# Interface mutations in a nanobody modelled against a Streptomyces HEPN domain protein

A tryptophan, with a leucine beside it on the same helix, marks the site considered here on the SAV-6107-like HEPN domain-containing protein from Streptomyces. The binder is a nanobody (VHH). Nothing is measured in a laboratory: every structure and every outcome is computed.

Target sequence: MPEASPTSTDMGRDVDLALALAQGRPTGPAADEVRKRLRSHIWLLVDPAEEYAKDLADSRARDIATATVDHARGLLRDQGGDPAAMLRLLGKAVYHLMRYASQVQRHGQQQ

Starting nanobody: QVQLQESGGGVVGPGGSLRLACAFSGRTVSIHTVAWFRQTPGEERDFVAAISRRGDKTSYGDFVEGRFTITRDNAKNTVNLQMNFLKPEDTADYYCAAVVTSRSSGFAFYWGQGTQVTVSS

A model of the two together, with the target as the first chain:
Amino acid sequence: MPEASPTSTDMGRDVDLALALAQGRPTGPAADEVRKRLRSHIWLLVDPAEEYAKDLADSRARDIATATVDHARGLLRDQGGDPAAMLRLLGKAVYHLMRYASQVQRHGQQQ
Amino acid sequence: QVQLQESGGGVVGPGGSLRLACAFSGRTVSIHTVAWFRQTPGEERDFVAAISRRGDKTSYGDFVEGRFTITRDNAKNTVNLQMNFLKPEDTADYYCAAVVTSRSSGFAFYWGQGTQVTVSS
Repeated sequence: MPEASPTSTDMGRDVDLALALAQGRPTGPAADEVRKRLRSHIWLLVDPAEEYAKDLADSRARDIATATVDHARGLLRDQGGDPAAMLRLLGKAVYHLMRYASQVQRHGQQQ
Repeated sequence: QVQLQESGGGVVGPGGSLRLACAFSGRTVSIHTVAWFRQTPGEERDFVAAISRRGDKTSYGDFVEGRFTITRDNAKNTVNLQMNFLKPEDTADYYCAAVVTSRSSGFAFYWGQGTQVTVSS
């Protein structure tokens, strides 16, 4: 059995690792594995994150969140570019998608 | 809690077909994205396919190349992966995974135990 019922904490650790690898060692097997895991996290999170974004009442917040989700989807098809930049972009996307997905079931979450 | 159970794995020859099923039980209304991943020993899991909560959006890993189709039946609490034109490199453990959300804790991932697909050698 893989991990039993993993939490958002495991994705958060991968976000932190992506930033560390981007700073120090953005290429090689460890970085390749982290980019792969981050893409997997995005595949899992984009739909619940989009559902949250579309339900935001404030139009500016909704536009920003929708654009963030769309950008994350774009990263899944992007194979080129600077390896350190890709780690940072994937990590940032997962960070935002986690926040959106964590709120899809909440009502009245106003900040 | 949510539980996932895969079935439908087995041994086939090159060019053959298999249909995997992922059955959900427990608090299934909290399930959003369902996905299939595959893993060979010593490697990270590869993304195979994903399907949205309503079943209206699907995505596939590049290596799929049109050979697999993911479908979802929420009335039966199942997701299926139809795999056609199987190649030896498709040999792997196949896992389904689900994103589960809640009002109090955000989200969690649930994984099945896996089902082996072996394309004969």

Residues are numbered sequentially along each chain, not by antibody convention. In the starting model, binder F47 and S59 rest against target W43, while binder T33, F37, V99 and F109 surround target L44. Each candidate is built on the template, the best design so far, and compared with it.

## CDR2 and the CDR3 contact surface

Were the binder to take on R53G and S102A, predicted binding would be essentially unchanged. Glycine removes the salt bridge from CDR2 to target E51, and binder position 102 in CDR3 only grazes the target as either serine or alanine. Binder F109 also loses contact with target P6. The salt bridge seems dispensable, and the starting design remains the template.

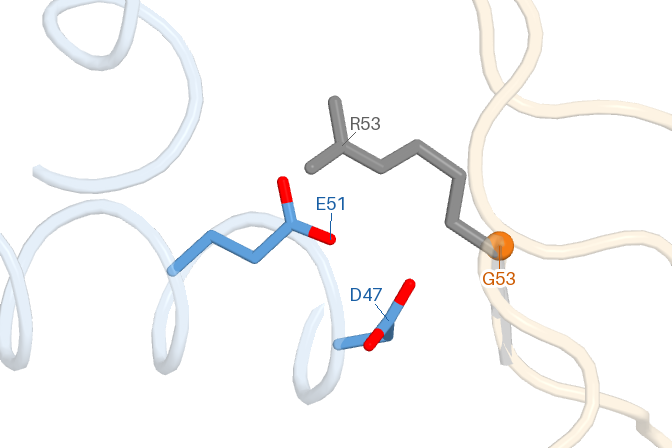
R53G beside target D47 and E51, with the old side chain in gray, the new one in orange and target residues in blue. Throughout, dashed lines are the polar contacts of just the one model drawn; only those that persist from model to model count as bonds in the text.

The candidate with T33L, S52L and F109L is one to drop, with far worse predicted binding. In the template, binder T33 hydrogen-bonds to the backbone of target L44, binder S52 brushes target D47, and binder F109 lies against target P6, M11 and L44. Leucine cannot supply the threonine's side-chain hydrogen bond, which may matter, but the candidate has no reliable pose and the loss cannot be assigned to one mutation.

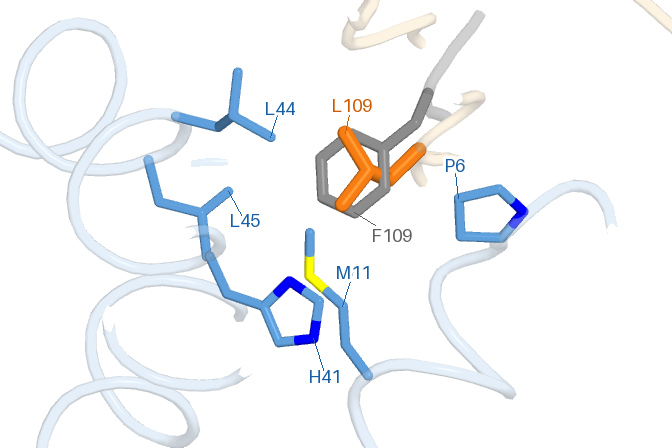
F109L among target P6, M11, H41, L44 and L45.

Judged against the template, F107W confers greatly diminished binding in the prediction and is discarded. This CDR3 phenylalanine sits in a largely nonpolar patch formed by target S8, M11, L45, M98, A101 and S102. With tryptophan, the nanobody cannot be placed with confidence. The patch probably accommodates a phenyl ring but not the larger indole.

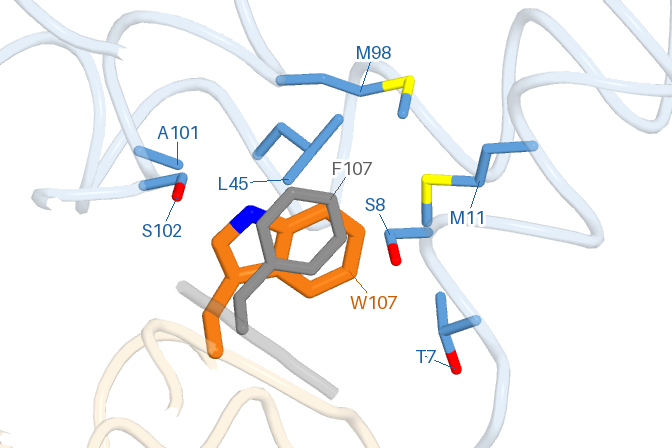
F107W with target S8, M11, L45, M98, A101 and S102.

Taken on its own, R53Y appears neutral for modelled binding and is not retained. The salt bridge to target E51 disappears again, and the tyrosine finds no lasting contact. A likely reason is that the charge pair gains little over leaving both side chains in water.

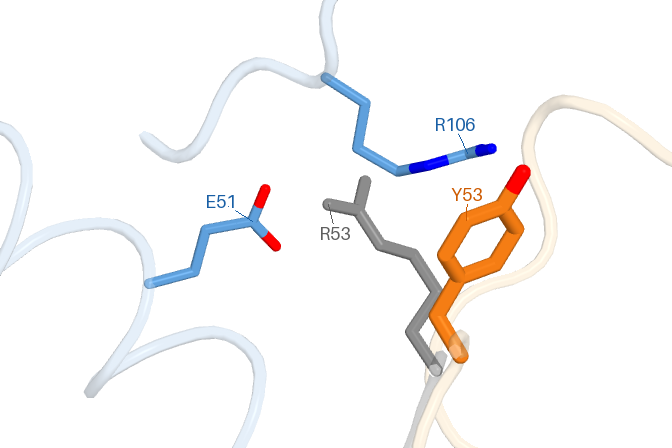
R53Y near target E51 and R106.

The combination of K57A, T101R and G106Y is flagged as probably far looser than the template in the prediction, and is set aside. Binder K57 originally pairs with target E50, close to the like charges of target K54 and R73. In CDR3, T101 touches target V104 and hydrogen-bonds to target Q105, while G106 skims target S102. No dependable pose emerges after mutation, so a lost salt bridge and crowding in CDR3 both remain possible causes.

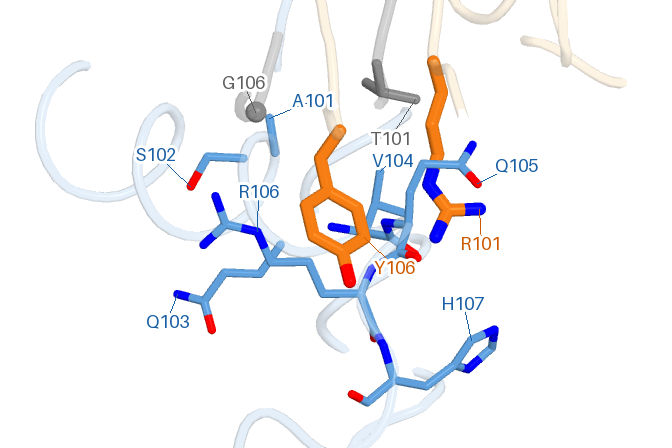
T101R and G106Y laid onto the template's pose, beside target residues A101 through H107.

## CDR1 and CDR2 along the target's polar surface

Were the binder to take on H32N and A108S, the result would be an improvement in predicted binding. In CDR1, asparagine keeps both roles of the histidine, packing against target P48 and hydrogen-bonding to target E51. Binder position 108 has no persistent contact before or after, while framework E44 gains packing and a backbone hydrogen bond with target K36. The smaller amide may let the nanobody settle better, although neither mutation is isolated. Both enter the template.

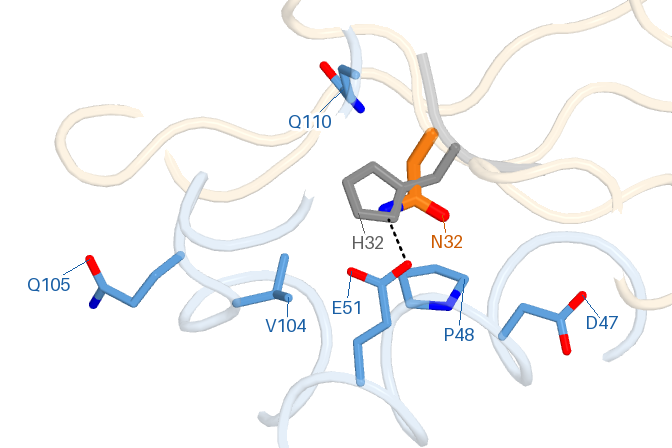
H32N with target D47, P48 and E51 among the surrounding residues.

The S52Q candidate is rejected, as it is predicted to bind far worse. Where the CDR2 serine hardly reaches target D47, glutamine packs against it and forms a hydrogen bond. Binder V99 also gains contact with target P48, and binder K57 moves away from target K54, but binder E44 loses its backbone hydrogen bond to target K36. These contacts do not readily explain so large a loss; the longer side chain may disturb how the whole face is seated.

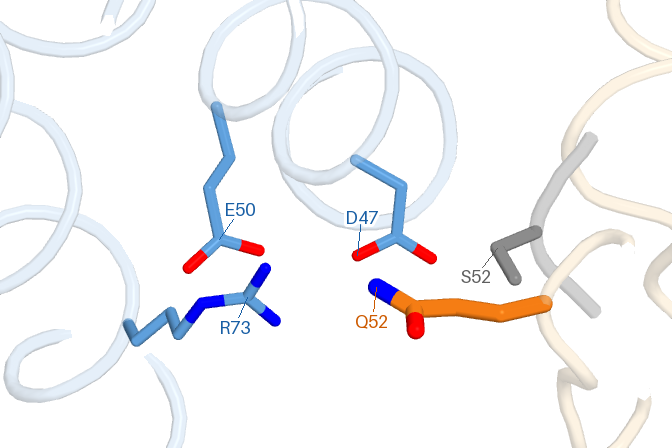
S52Q near target D47, E50 and R73.

Judged against the template, V29Y confers no appreciable change in computed binding and is not kept. The CDR1 valine has no stable partner, whereas tyrosine reaches target R106 and Q110. Both lie in the target's C-terminal loop, where mobility may make extra packing worth little.

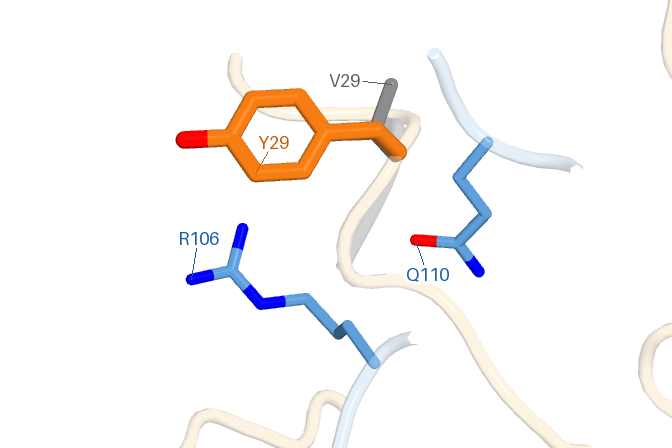
V29Y beside target R106 and Q110.

## CDR3 and its neighbouring loops

Taken on its own, T101Y appears to favor binding in the model. In the current template, the threonine contacts only target V104. Tyrosine packs against target A101, V104 and Q105 and hydrogen-bonds to the backbone of target A101, so its broad ring and longer polar reach plausibly suit this helix end. The pose shifts: binder F109 takes over contact with target S8 from binder F107, and framework W111 moves from target P6 to T7. T101Y is carried forward.

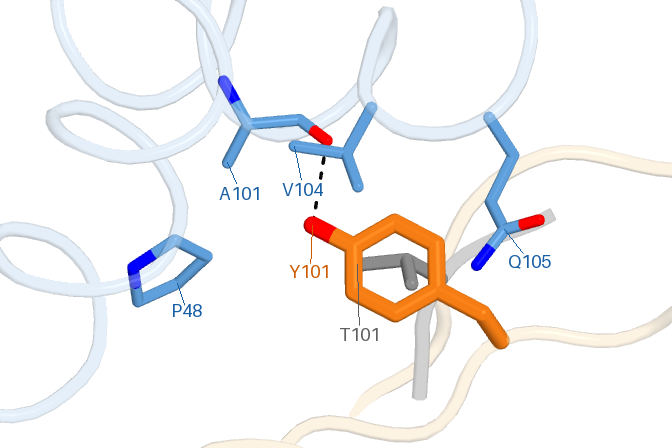
T101Y with target P48, A101, V104 and Q105.

The set of S102T, F109T and Y110L is flagged as probably tighter than the template in the prediction. Binder F109 makes a backbone hydrogen bond to target S5 and packs against target T7, S8, M11, L44 and L45, of which threonine keeps only T7. Binder position 102 gives up a glancing contact with target Q110, and binder position 110 has no steady partner in either form. As the pose shifts, binder F107 gains contact with target M11 and binder W111 loses target T7. The thinner contacts do not explain the gain, though a reseated CDR3 might. All three mutations join the template, with no individual credit.

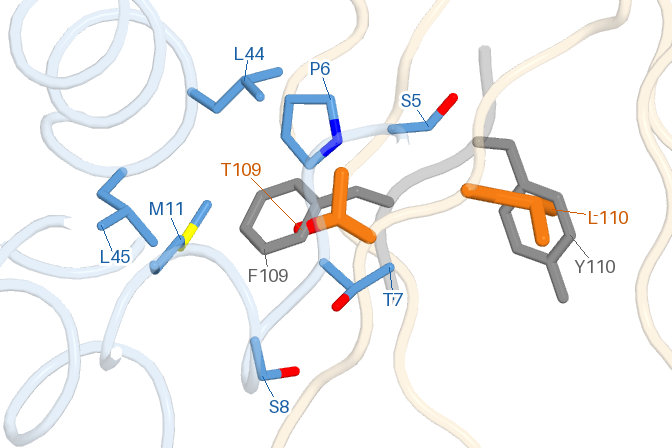
F109T and Y110L with target S5 through S8, M11, L44 and L45.

Were the binder to take on N32T, R53I and G106V, the result would be a large loss of predicted binding, so the template stands. Threonine at binder position 32 only grazes target P48 and E51, giving up the asparagine's packing and hydrogen bond. Isoleucine removes the salt bridge to target E51, along with a like-charge approach to target R106. Valine loses the glycine's faint contact with target S102, and binder A97 parts from target L44. Because binder R53 was replaceable earlier, suspicion falls on the other mutations or on depriving target E51 of both partners at once.

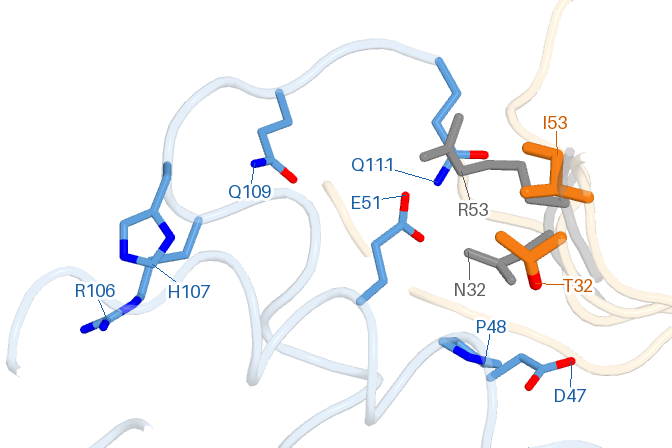
N32T and R53I with target D47, P48, E51 and R106 among the residues drawn.

The candidate with A97S and S108A shows neither gain nor loss in predicted binding and is not adopted. At the base of CDR3, serine packs against target L44 as the similarly small alanine does. Binder position 108 still has no regular contact. That it can revert here without evident cost hints that H32N mattered more in the earlier pair, though A97S clouds the comparison.

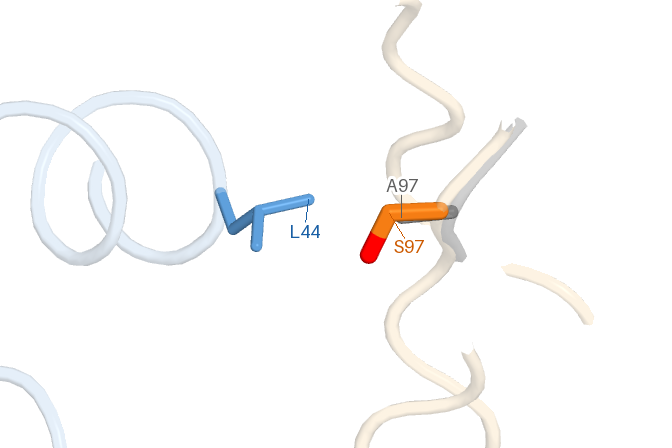
A97S beside target L44.

## The rim facing the target's C-terminal segment

Judged against the template, S30I leaves expected binding about the same and is not retained. The CDR1 serine hydrogen-bonds to target R106 and lies against target R106 and Q109, while isoleucine holds no steady contact. Removing contacts with this loop seems to matter as little as adding them through V29Y.

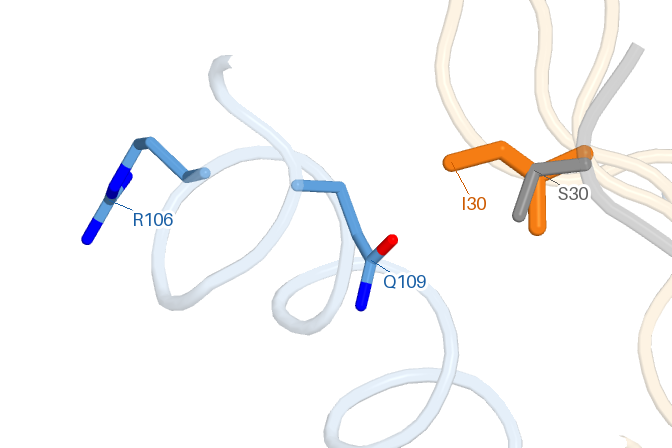
S30I near target R106 and Q109.

Taken on its own, S105N appears binding-neutral in the model, and the serine stays. Neither side chain at this CDR3 position engages the target consistently, so exchanging one small polar group for another presumably leaves the interface undisturbed.

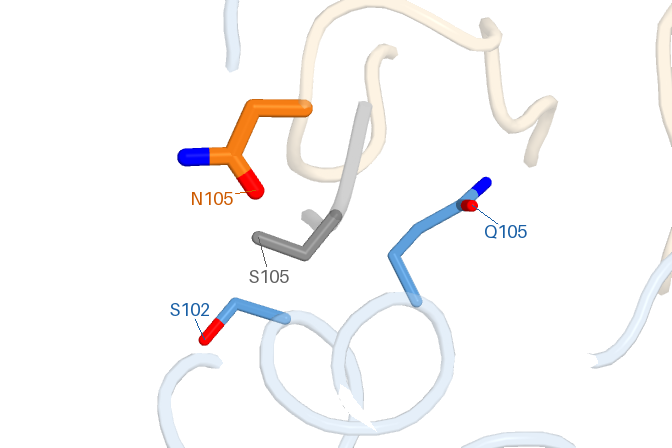
Binder mutation S105N near target S102 and Q105.

The combination of V29I, S30V and S59D is probably indistinguishable from the template in predicted binding, and is left behind. Binder position 29 still skims target Q109 but no longer Q111, and position 30 trades its contacts with target R106 and Q109 for a light touch on target H107. In CDR2, aspartate rests against target W43 as the serine does, suggesting that this contact tolerates a small charged residue.

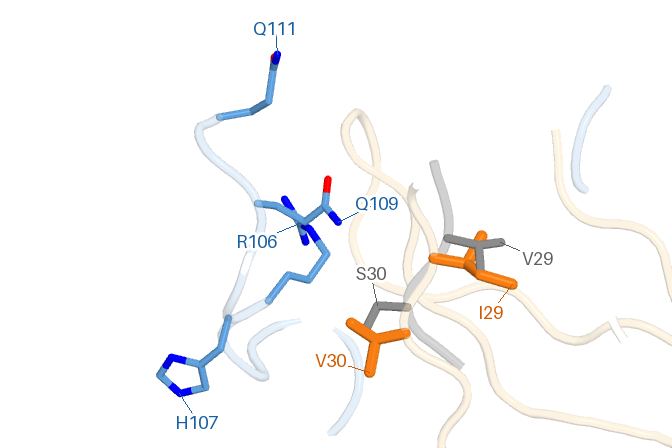
S30V and V29I with target R106, H107, Q109 and Q111.

The candidate with V29I, S30R and G106H brings no predicted gain or loss, leaving the template unchanged. Binder I29 lacks the valine's marginal contacts, and binder R30 loses the hydrogen bond to target R106 and merely brushes target Q109. Histidine at binder position 106 skims target S102 as glycine does. Glycine is therefore apparently not essential there, and the losses in candidates containing G106Y or G106V cannot simply be blamed on adding a side chain.

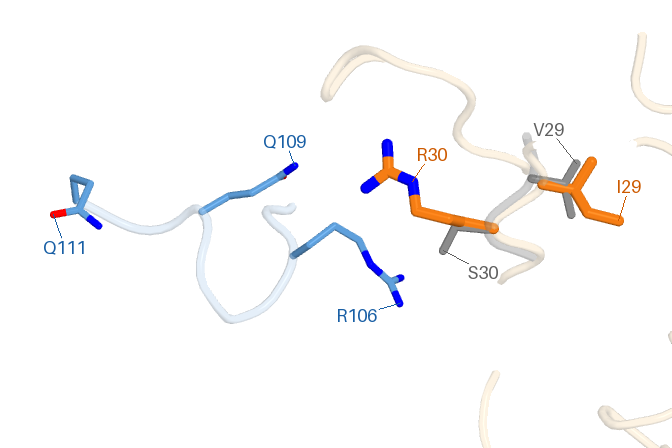
S30R and V29I with target R106, Q109 and Q111.

## The whole interface

The best design carries H32N, T101Y, S102T, A108S, F109T and Y110L. It is predicted to bind far better than the starting nanobody, and its interface is modelled with confidence.

Final nanobody: QVQLQESGGGVVGPGGSLRLACAFSGRTVSINTVAWFRQTPGEERDFVAAISRRGDKTSYGDFVEGRFTITRDNAKNTVNLQMNFLKPEDTADYYCAAVVYTRSSGFSTLWGQGTQVTVSS

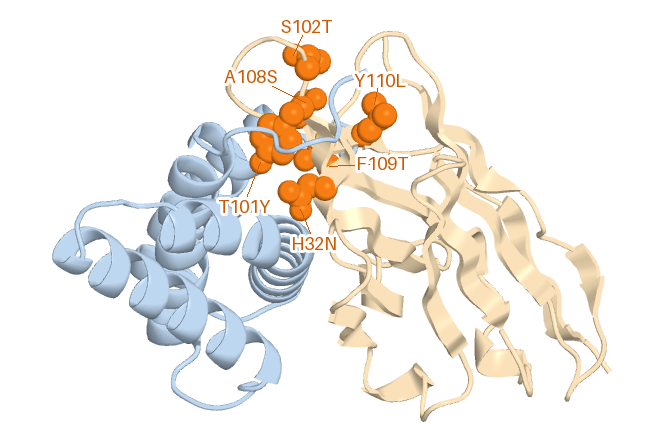
The final complex, with the target in pale blue, the binder in pale orange and side chains that differ from the start as orange spheres.

The predictions favor a binder that covers the target's central hydrophobic pair, with binder F47 and S59 on target W43 and binder F37, A97 and V99 on target L44. Around this core, binder E44, D46 and K57 form salt bridges with target R37, K36 and E50, respectively, although none is tested alone.

The clearest preferences lie in CDR3: phenylalanine at 107 for the patch around target M11, L45 and M98, and tyrosine at 101 to reach target V104 and the backbone of target A101. With less certainty, since the mutations come in groups, the predictions favor asparagine at binder position 32, bonded to target E51, and threonine at binder position 109, beside target T7.

They disfavor enlarging binder F107 to tryptophan or S52 to glutamine, even though the latter adds a hydrogen bond. Combinations that replace binder T33 or K57, or strip target E51 of both partners, also fare badly. Changes at binder positions 29, 30 and 105, or at 53 alone, offer little predicted benefit or cost.